Designing a minibinder against a CBS domain-containing protein

The starting design was a 63-residue minibinder that laid two helices against a CBS domain-containing protein from a Marinimicrobia bacterium. All structures and binding effects described here were predicted by computation, not measured.

Target sequence: MDDFFDDELKQMEEREAAGEELITEAISLTDPIKSLSKGCLAIPEDSSLREVVNQFQKENIGCAILTKDEKISGIFTERDILLKVLGKKLDFEKEIVKDFMTKNPQALLPADPVSFALNKMVDGGFRNIPIVDEKRKPIGQVSILDVINHLGQFFHEEILNLPPEPLRKQNRREGG

Starting binder: SEEREEQRRQLRRLIKEALKAGDYIAVLLGMKIYIEVFGDPDAKPLTPEEFKELVEEILEMMQ

This is the structural model for those sequences.
């Protein structure tokens, strides 16, 4: 039970060296989502629209994870304000965010791979994915831009290795 | 192969155009396809018809 595994390990090392660029791109999809996670704004689902808007402004965050009994029950974003609230002559002091939220949003665990977030965003059109613990308490979130930025560093390196058409519009600053 | 490299270049260009347009869902779809098809050495090559369908899907999202 001995030298047979030596050959397998050597082949794996040689394959990894030869395919370094390709392996790097594949690894970015397997990274745990917690590495991209940002803090979340958790708000009771029975809060007024005014309270949610105030929290967006105070925290400079555009996505709220809504809770019932401290567990995730919904998600509400600045985009929801644009699409569901503006132009309806609503009383923000009386309207309850639960009535406008996306109910029972798909969520991830911190150890889930980036690919799960990517697939949910592409297949469902979601721009924000909550991160919850095993008891479904919110502990973070990831945005579509967070995923794009995570993946984009590998695309940037490949773009630099090929002739770039867009660079002709980007000028160096000489005098600052 | 030459056809595979041409597909890779075309998809990369489409991703850049989607990013410039701010079509972030199309960007993610393009990135997913790029990594799954061209970033995995064991992935099956796409036929020209399969690649055309994927490109059309991304273009439809940008509308």

The binder's second helix supplied most of the interface. Its Tyr24, Ile25, Val27, Leu28 and Met31 covered a hydrophobic surface including target Met121, Ile144, Ile148 and Leu151, while its Tyr34 and Ile35 reached target Glu25. From the first helix, Arg12 formed a salt bridge with target Glu158. Each candidate was made from, and compared with, the best design so far, called the reference.

1. Ile25Met replaced a second-helix residue that rested on target Gly125 and Ile144. Applied to the reference, it was predicted to favor binding and was carried forward. Methionine kept both partners, but the binder shifted, bringing Leu28 onto target Leu118 and Arg12 onto target Ile159, while Ile15 left target Phe155. An unbranched, flexible side chain may have let the helix settle better.

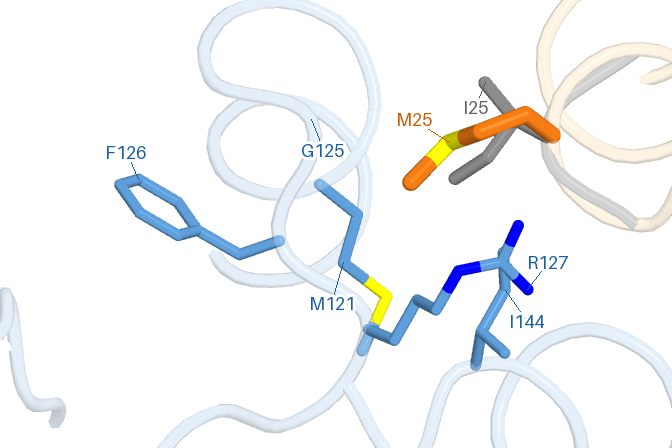
Ile25Met, with the old side chain gray, the new one orange, and target residues including Gly125 and Ile144 blue. In every panel, a dashed line is a polar contact in that particular model; the text follows the consensus of the predictions, so the two can differ.

2. Leu29Lys + Tyr34Lys changed a leucine that grazed target Val122 and a tyrosine lying on target Phe155. Predicted binding was improved, and both replacements were kept. Lys29 packed against target Val122, while Lys34 lay on target Leu22 and formed salt bridges with target Glu21 and Glu25. The binder moved, and its first helix gained contact with target Arg15 and Ala18. Charge complementarity probably helped, although the two contributions were not separated.

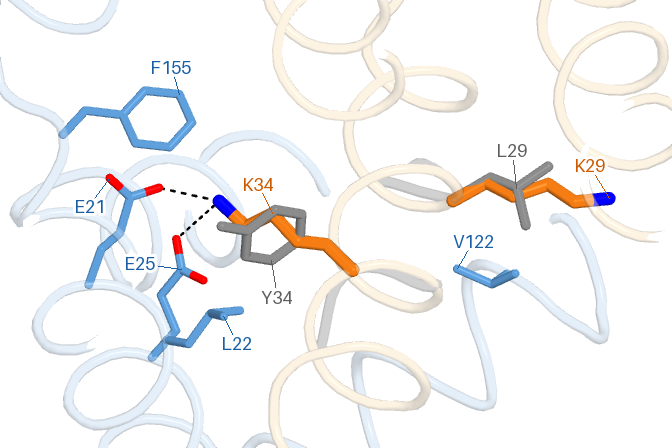
Leu29Lys + Tyr34Lys with target Glu21, Leu22, Glu25, Val122 and Phe155.

3. Tyr24Glu exchanged a ring that touched target Ile144, Leu145 and Ile148 for an acid. The modelled complex was likely much tighter, and this candidate became the reference. Glu24 paired with target Arg127 while still touching both isoleucines. Binder Arg12 also gained a hydrogen bond to the backbone of target Phe154, and Lys16 a salt bridge with target Glu158. Glutamate probably suited this border between hydrophobic and basic surface, offering methylenes to one and a carboxylate to the other.

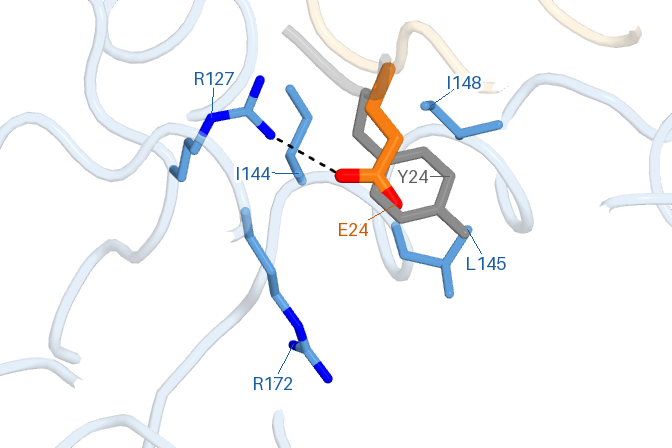
Tyr24Glu with target Arg127, Ile144, Leu145 and Ile148.

4. Arg8Met + Lys29Leu replaced a first-helix arginine, which paired with target Glu14 and touched target Ala18, and the lysine on target Val122. The pair was predicted to disfavor binding strongly. No reliable placement of the binder emerged, so contacts could not explain the result, though losing two positive charges against an acidic target was a plausible cause.

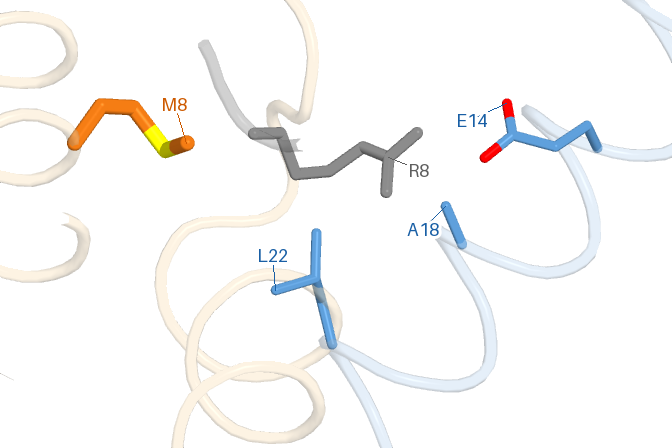
Arg8Met overlaid on the reference pose, with target Glu14, Ala18 and Leu22.

5. Met25Lys put a charge where methionine contacted target Met121, Gly125 and Ile144. Computed binding was greatly impaired. Lysine hydrogen-bonded to the backbone of target Gly125, but gave up both hydrophobic partners and came close to target Arg127. Repulsion and lost packing probably outweighed the new bond.

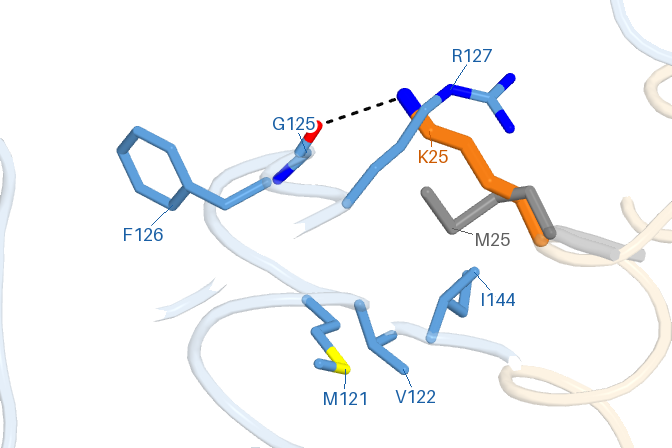
Met25Lys with target Met121, Gly125, Arg127 and Ile144.

6. Lys29Tyr substituted an aromatic ring for the lysine against target Val122. The complex was predicted to be far looser than with the reference. The binder could not be positioned with confidence, leaving ring bulk and lost charge as possible but unconfirmed reasons.

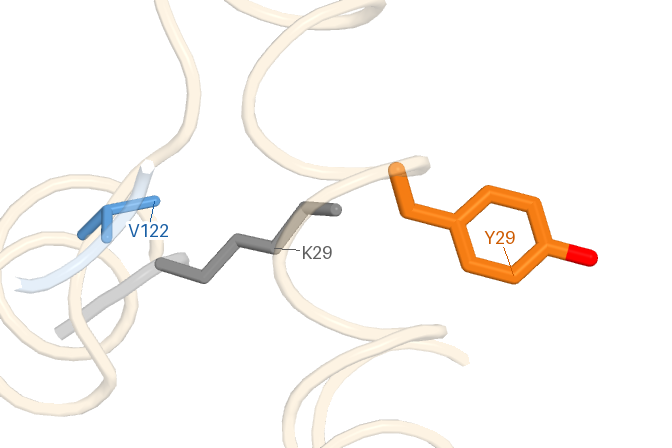
Lys29Tyr overlaid on the reference pose, with target Val122.

7. Lys32Arg + Phe38Met altered a lysine lying across target Leu118, Asn119 and Val122, and a phenylalanine on target Leu22. In the prediction, they strongly disfavored binding. Arg32 gained a hydrogen bond to target Asn119 and a salt bridge with target Asp123, but Met38 found no stable partner, and the first helix lost its packing on target Arg15 and Ala18. The losses apparently dominated, though neither replacement could be blamed individually.

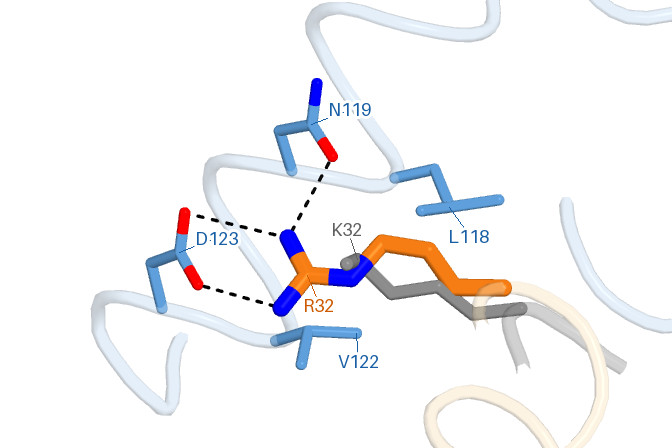
Lys32Arg with target Leu118, Asn119, Val122 and Asp123.

8. Lys29Met swapped the lysine on target Val122 for a neutral chain of similar length. Predicted binding was severely impaired. Methionine still touched that valine, but the binder shifted and its Glu5 left target Arg15. This suggested that the charge at position 29 mattered, perhaps through longer-range attraction, since Lys29 had made no salt bridge.

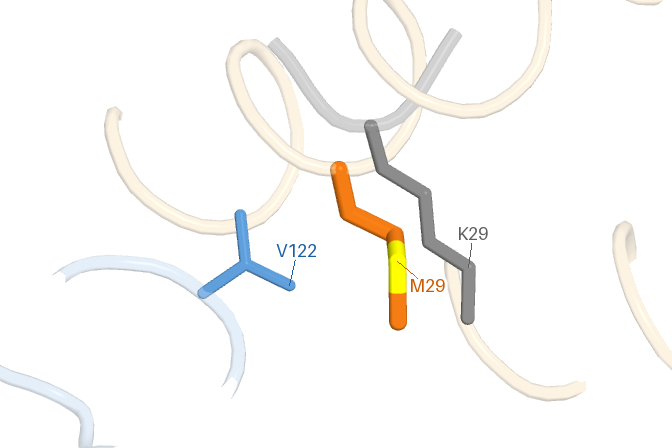
Lys29Met beside target Val122.

9. Glu36Ile replaced a second-helix glutamate that only brushed target Asn119. The modelled complex was likely much looser. Ile36 made no lasting contact, and the binder moved, gaining a salt bridge from Lys32 to target Asp123 but losing first-helix packing on target Arg15 and Ala18. The local contacts did not explain so large an effect.

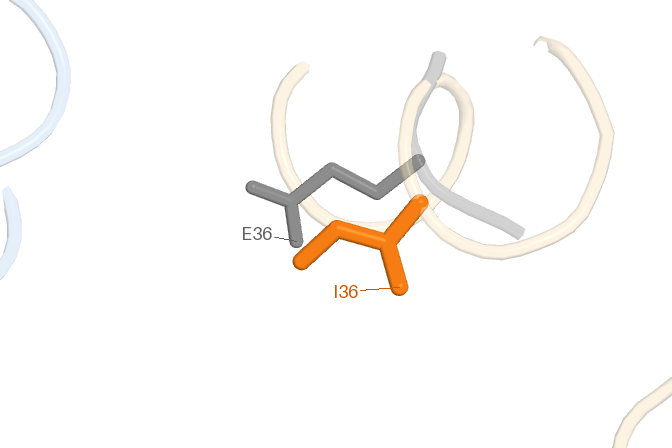
Glu36Ile, with no target residue near enough to be drawn.

10. Arg12Leu + Lys34Asn removed two partners of target Glu21. Arg12 had also engaged target Phe154 and Phe155, and Lys34 target Leu22 and Glu25. Together they were predicted to disfavor binding. In a shifted pose, Leu12 leaned on target Glu158, while Asn34 scarcely reached target Glu25 and Phe155. New hydrophobic contacts from binder Met31 and Ile35 apparently did not repay the lost salt bridges.

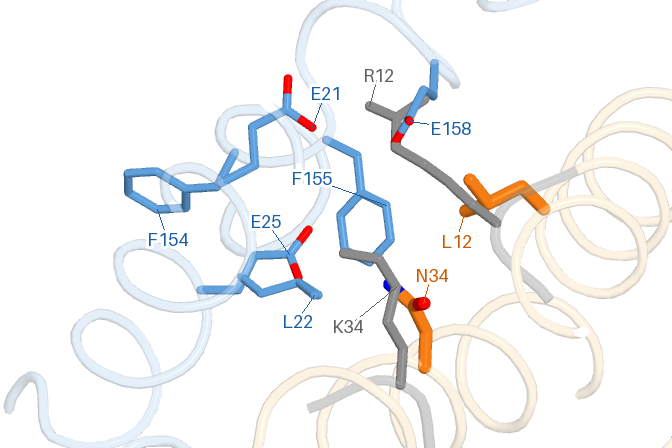
Arg12Leu + Lys34Asn with target Glu21, Glu25, Phe154, Phe155 and Glu158.

11. Lys34Asn alone changed the lysine that engaged target Glu21, Leu22 and Glu25. Computed binding was greatly impaired. Asparagine again made only glancing contact, and the first helix lost target Arg15 and Ala18. A short, neutral side chain probably could not serve the two carboxylates. The milder loss in the preceding candidate hinted that Leu12 had partly compensated.

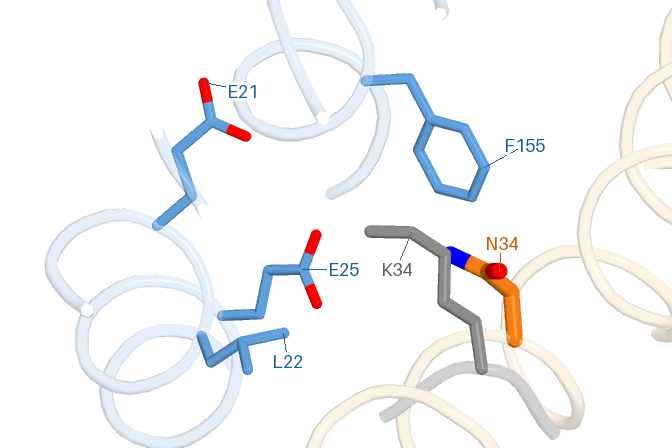
Lys34Asn with target Glu21, Leu22, Glu25 and Phe155.

12. Gly39Met added a side chain where the second helix lightly touched target Leu22. The complex was expected to be looser than with the reference. Methionine only skimmed target Glu20, while binder Lys34 and Ile35 moved onto target Phe155 and the first helix left target Arg15 and Ala18. The added bulk may have displaced the binder without earning useful packing of its own.

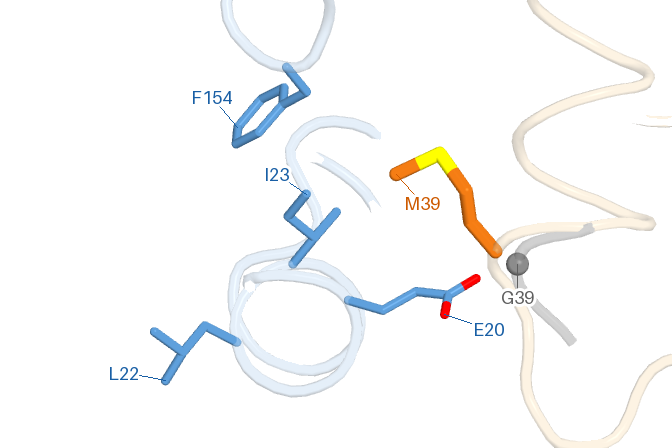
Gly39Met with target Glu20, Leu22, Ile23 and Phe154.

13. Ile35Leu moved the branch point of a side chain seated against target Glu25, Ala26 and Leu29. It was predicted to disfavor binding strongly. Leucine lost target Ala26, binder Arg12 lost its hydrogen bond to target Phe154, and Lys16 came off target Phe155. The site appeared to depend on isoleucine's shape as well as its hydrophobicity.

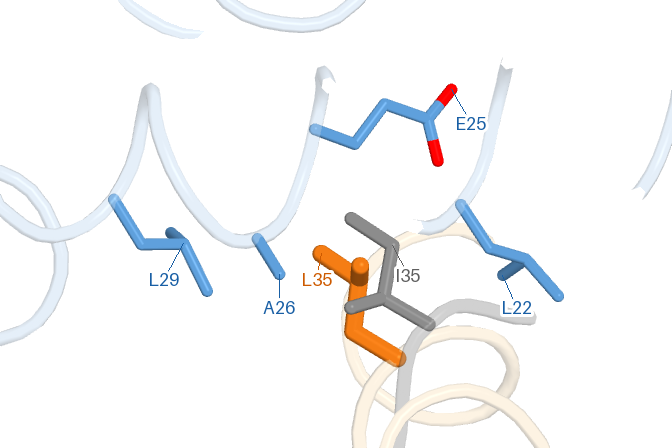
Ile35Leu with target Leu22, Glu25, Ala26 and Leu29.

14. Arg8Ala truncated the arginine that paired with target Glu14 and rested on target Ala18. Predicted binding was impaired. Alanine held no consistent contact. Although binder Arg9 no longer sat near the like-charged target Arg15, that relief probably counted for less than the lost salt bridge and packing.

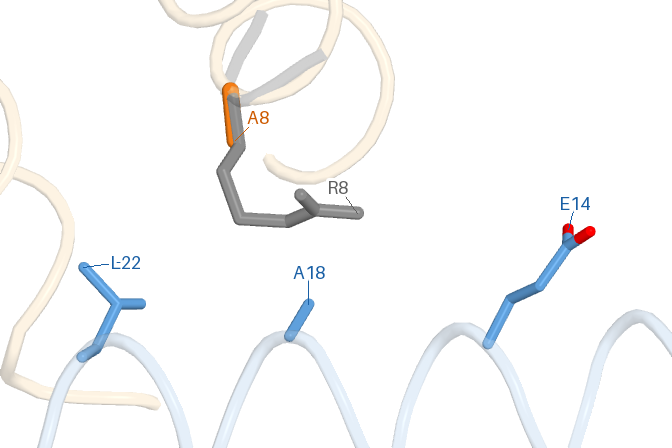
Arg8Ala with target Glu14, Ala18 and Leu22.

15. Lys16Tyr + Lys34Val replaced one lysine that touched target Phe155 and paired with target Glu158, and another that bridged target Glu21 and Glu25. The modelled complex was likely looser. Tyr16 lay on target Glu158 and Ile159, and Val34 on target Phe155, while the shifted binder lost target Arg15 and Ala18. Trading salt bridges for hydrophobic packing seemed unprofitable, though neither replacement was tried alone.

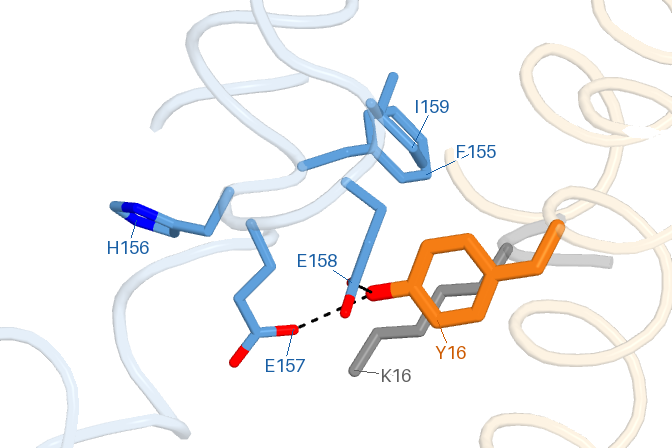
Lys16Tyr with target Phe155, Glu158 and Ile159.

16. Ile35Trp introduced a large ring where isoleucine met target Glu25, Ala26 and Leu29. In the prediction, it strongly disfavored binding. Tryptophan kept the latter two partners, but binder Arg12 lost its hydrogen bond to target Phe154 and Met31 left target Phe155. As with leucine, an altered shape here seemed to disturb contacts elsewhere.

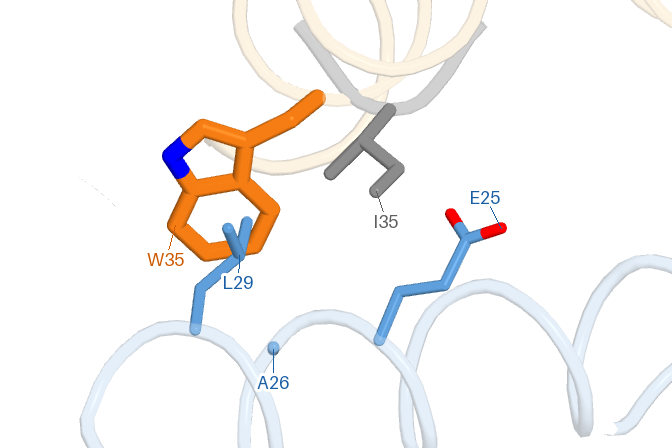
Ile35Trp with target Glu25, Ala26 and Leu29.

17. Leu28Pro changed a second-helix residue surrounded by target Leu118, Met121, Val122, Ile144 and Val147. Computed binding was severely impaired. There was no trustworthy bound arrangement to inspect, but proline, which lacks a backbone amide hydrogen, probably distorted the helix as well as removing central packing.

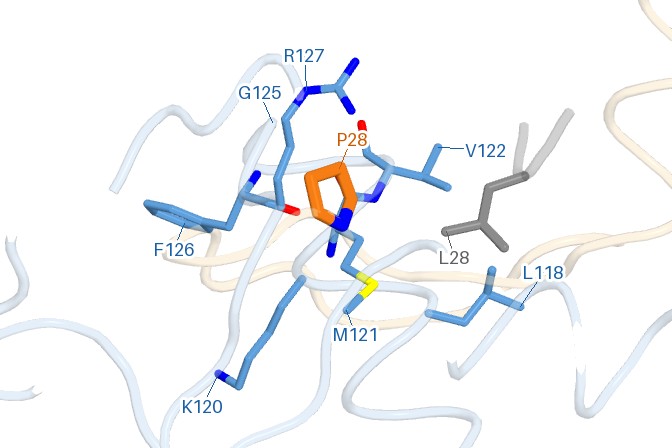
Leu28Pro overlaid on the reference pose, with target Leu118, Met121 and Val122.

The best design was candidate 3, carrying Tyr24Glu + Ile25Met + Leu29Lys + Tyr34Lys. Its interface was modelled with confidence, and its predicted binding was far better than that of the start.

Final binder: SEEREEQRRQLRRLIKEALKAGDEMAVLKGMKIKIEVFGDPDAKPLTPEEFKELVEEILEMMQ

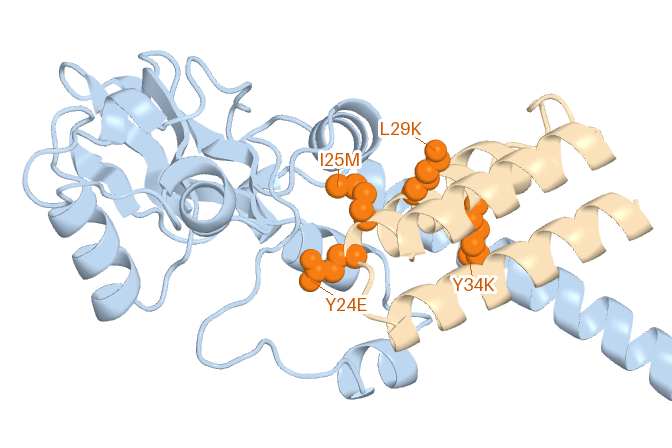
The final complex, with the target pale blue, the binder pale orange, and side chains differing from the start as orange spheres.

Against this target, the predictions favored a closely fitted hydrophobic center bordered by complementary charges. At the center, the binder used a flexible, nonpolar Met25, Leu28 among the hydrophobic residues around target Met121, Met31 on target Leu151 and Phe155, and a beta-branched Ile35 against target Ala26 and Leu29. Around them, the predictions favored an acid at binder position 24 for target Arg127, lysine at 29, and long basic side chains at 8 and 34 for target Glu14, Glu21 and Glu25. Binder Arg12 and Lys16 added salt bridges whose individual worth was not isolated. The predictions argued against a positive charge at 25, neutral residues at 8, 29 or 34, reshaping 35, isoleucine at 36, bulk at 39 and proline at 28. New contacts did not pay in candidates whose first helix lost its hold on target Arg15 and Ala18.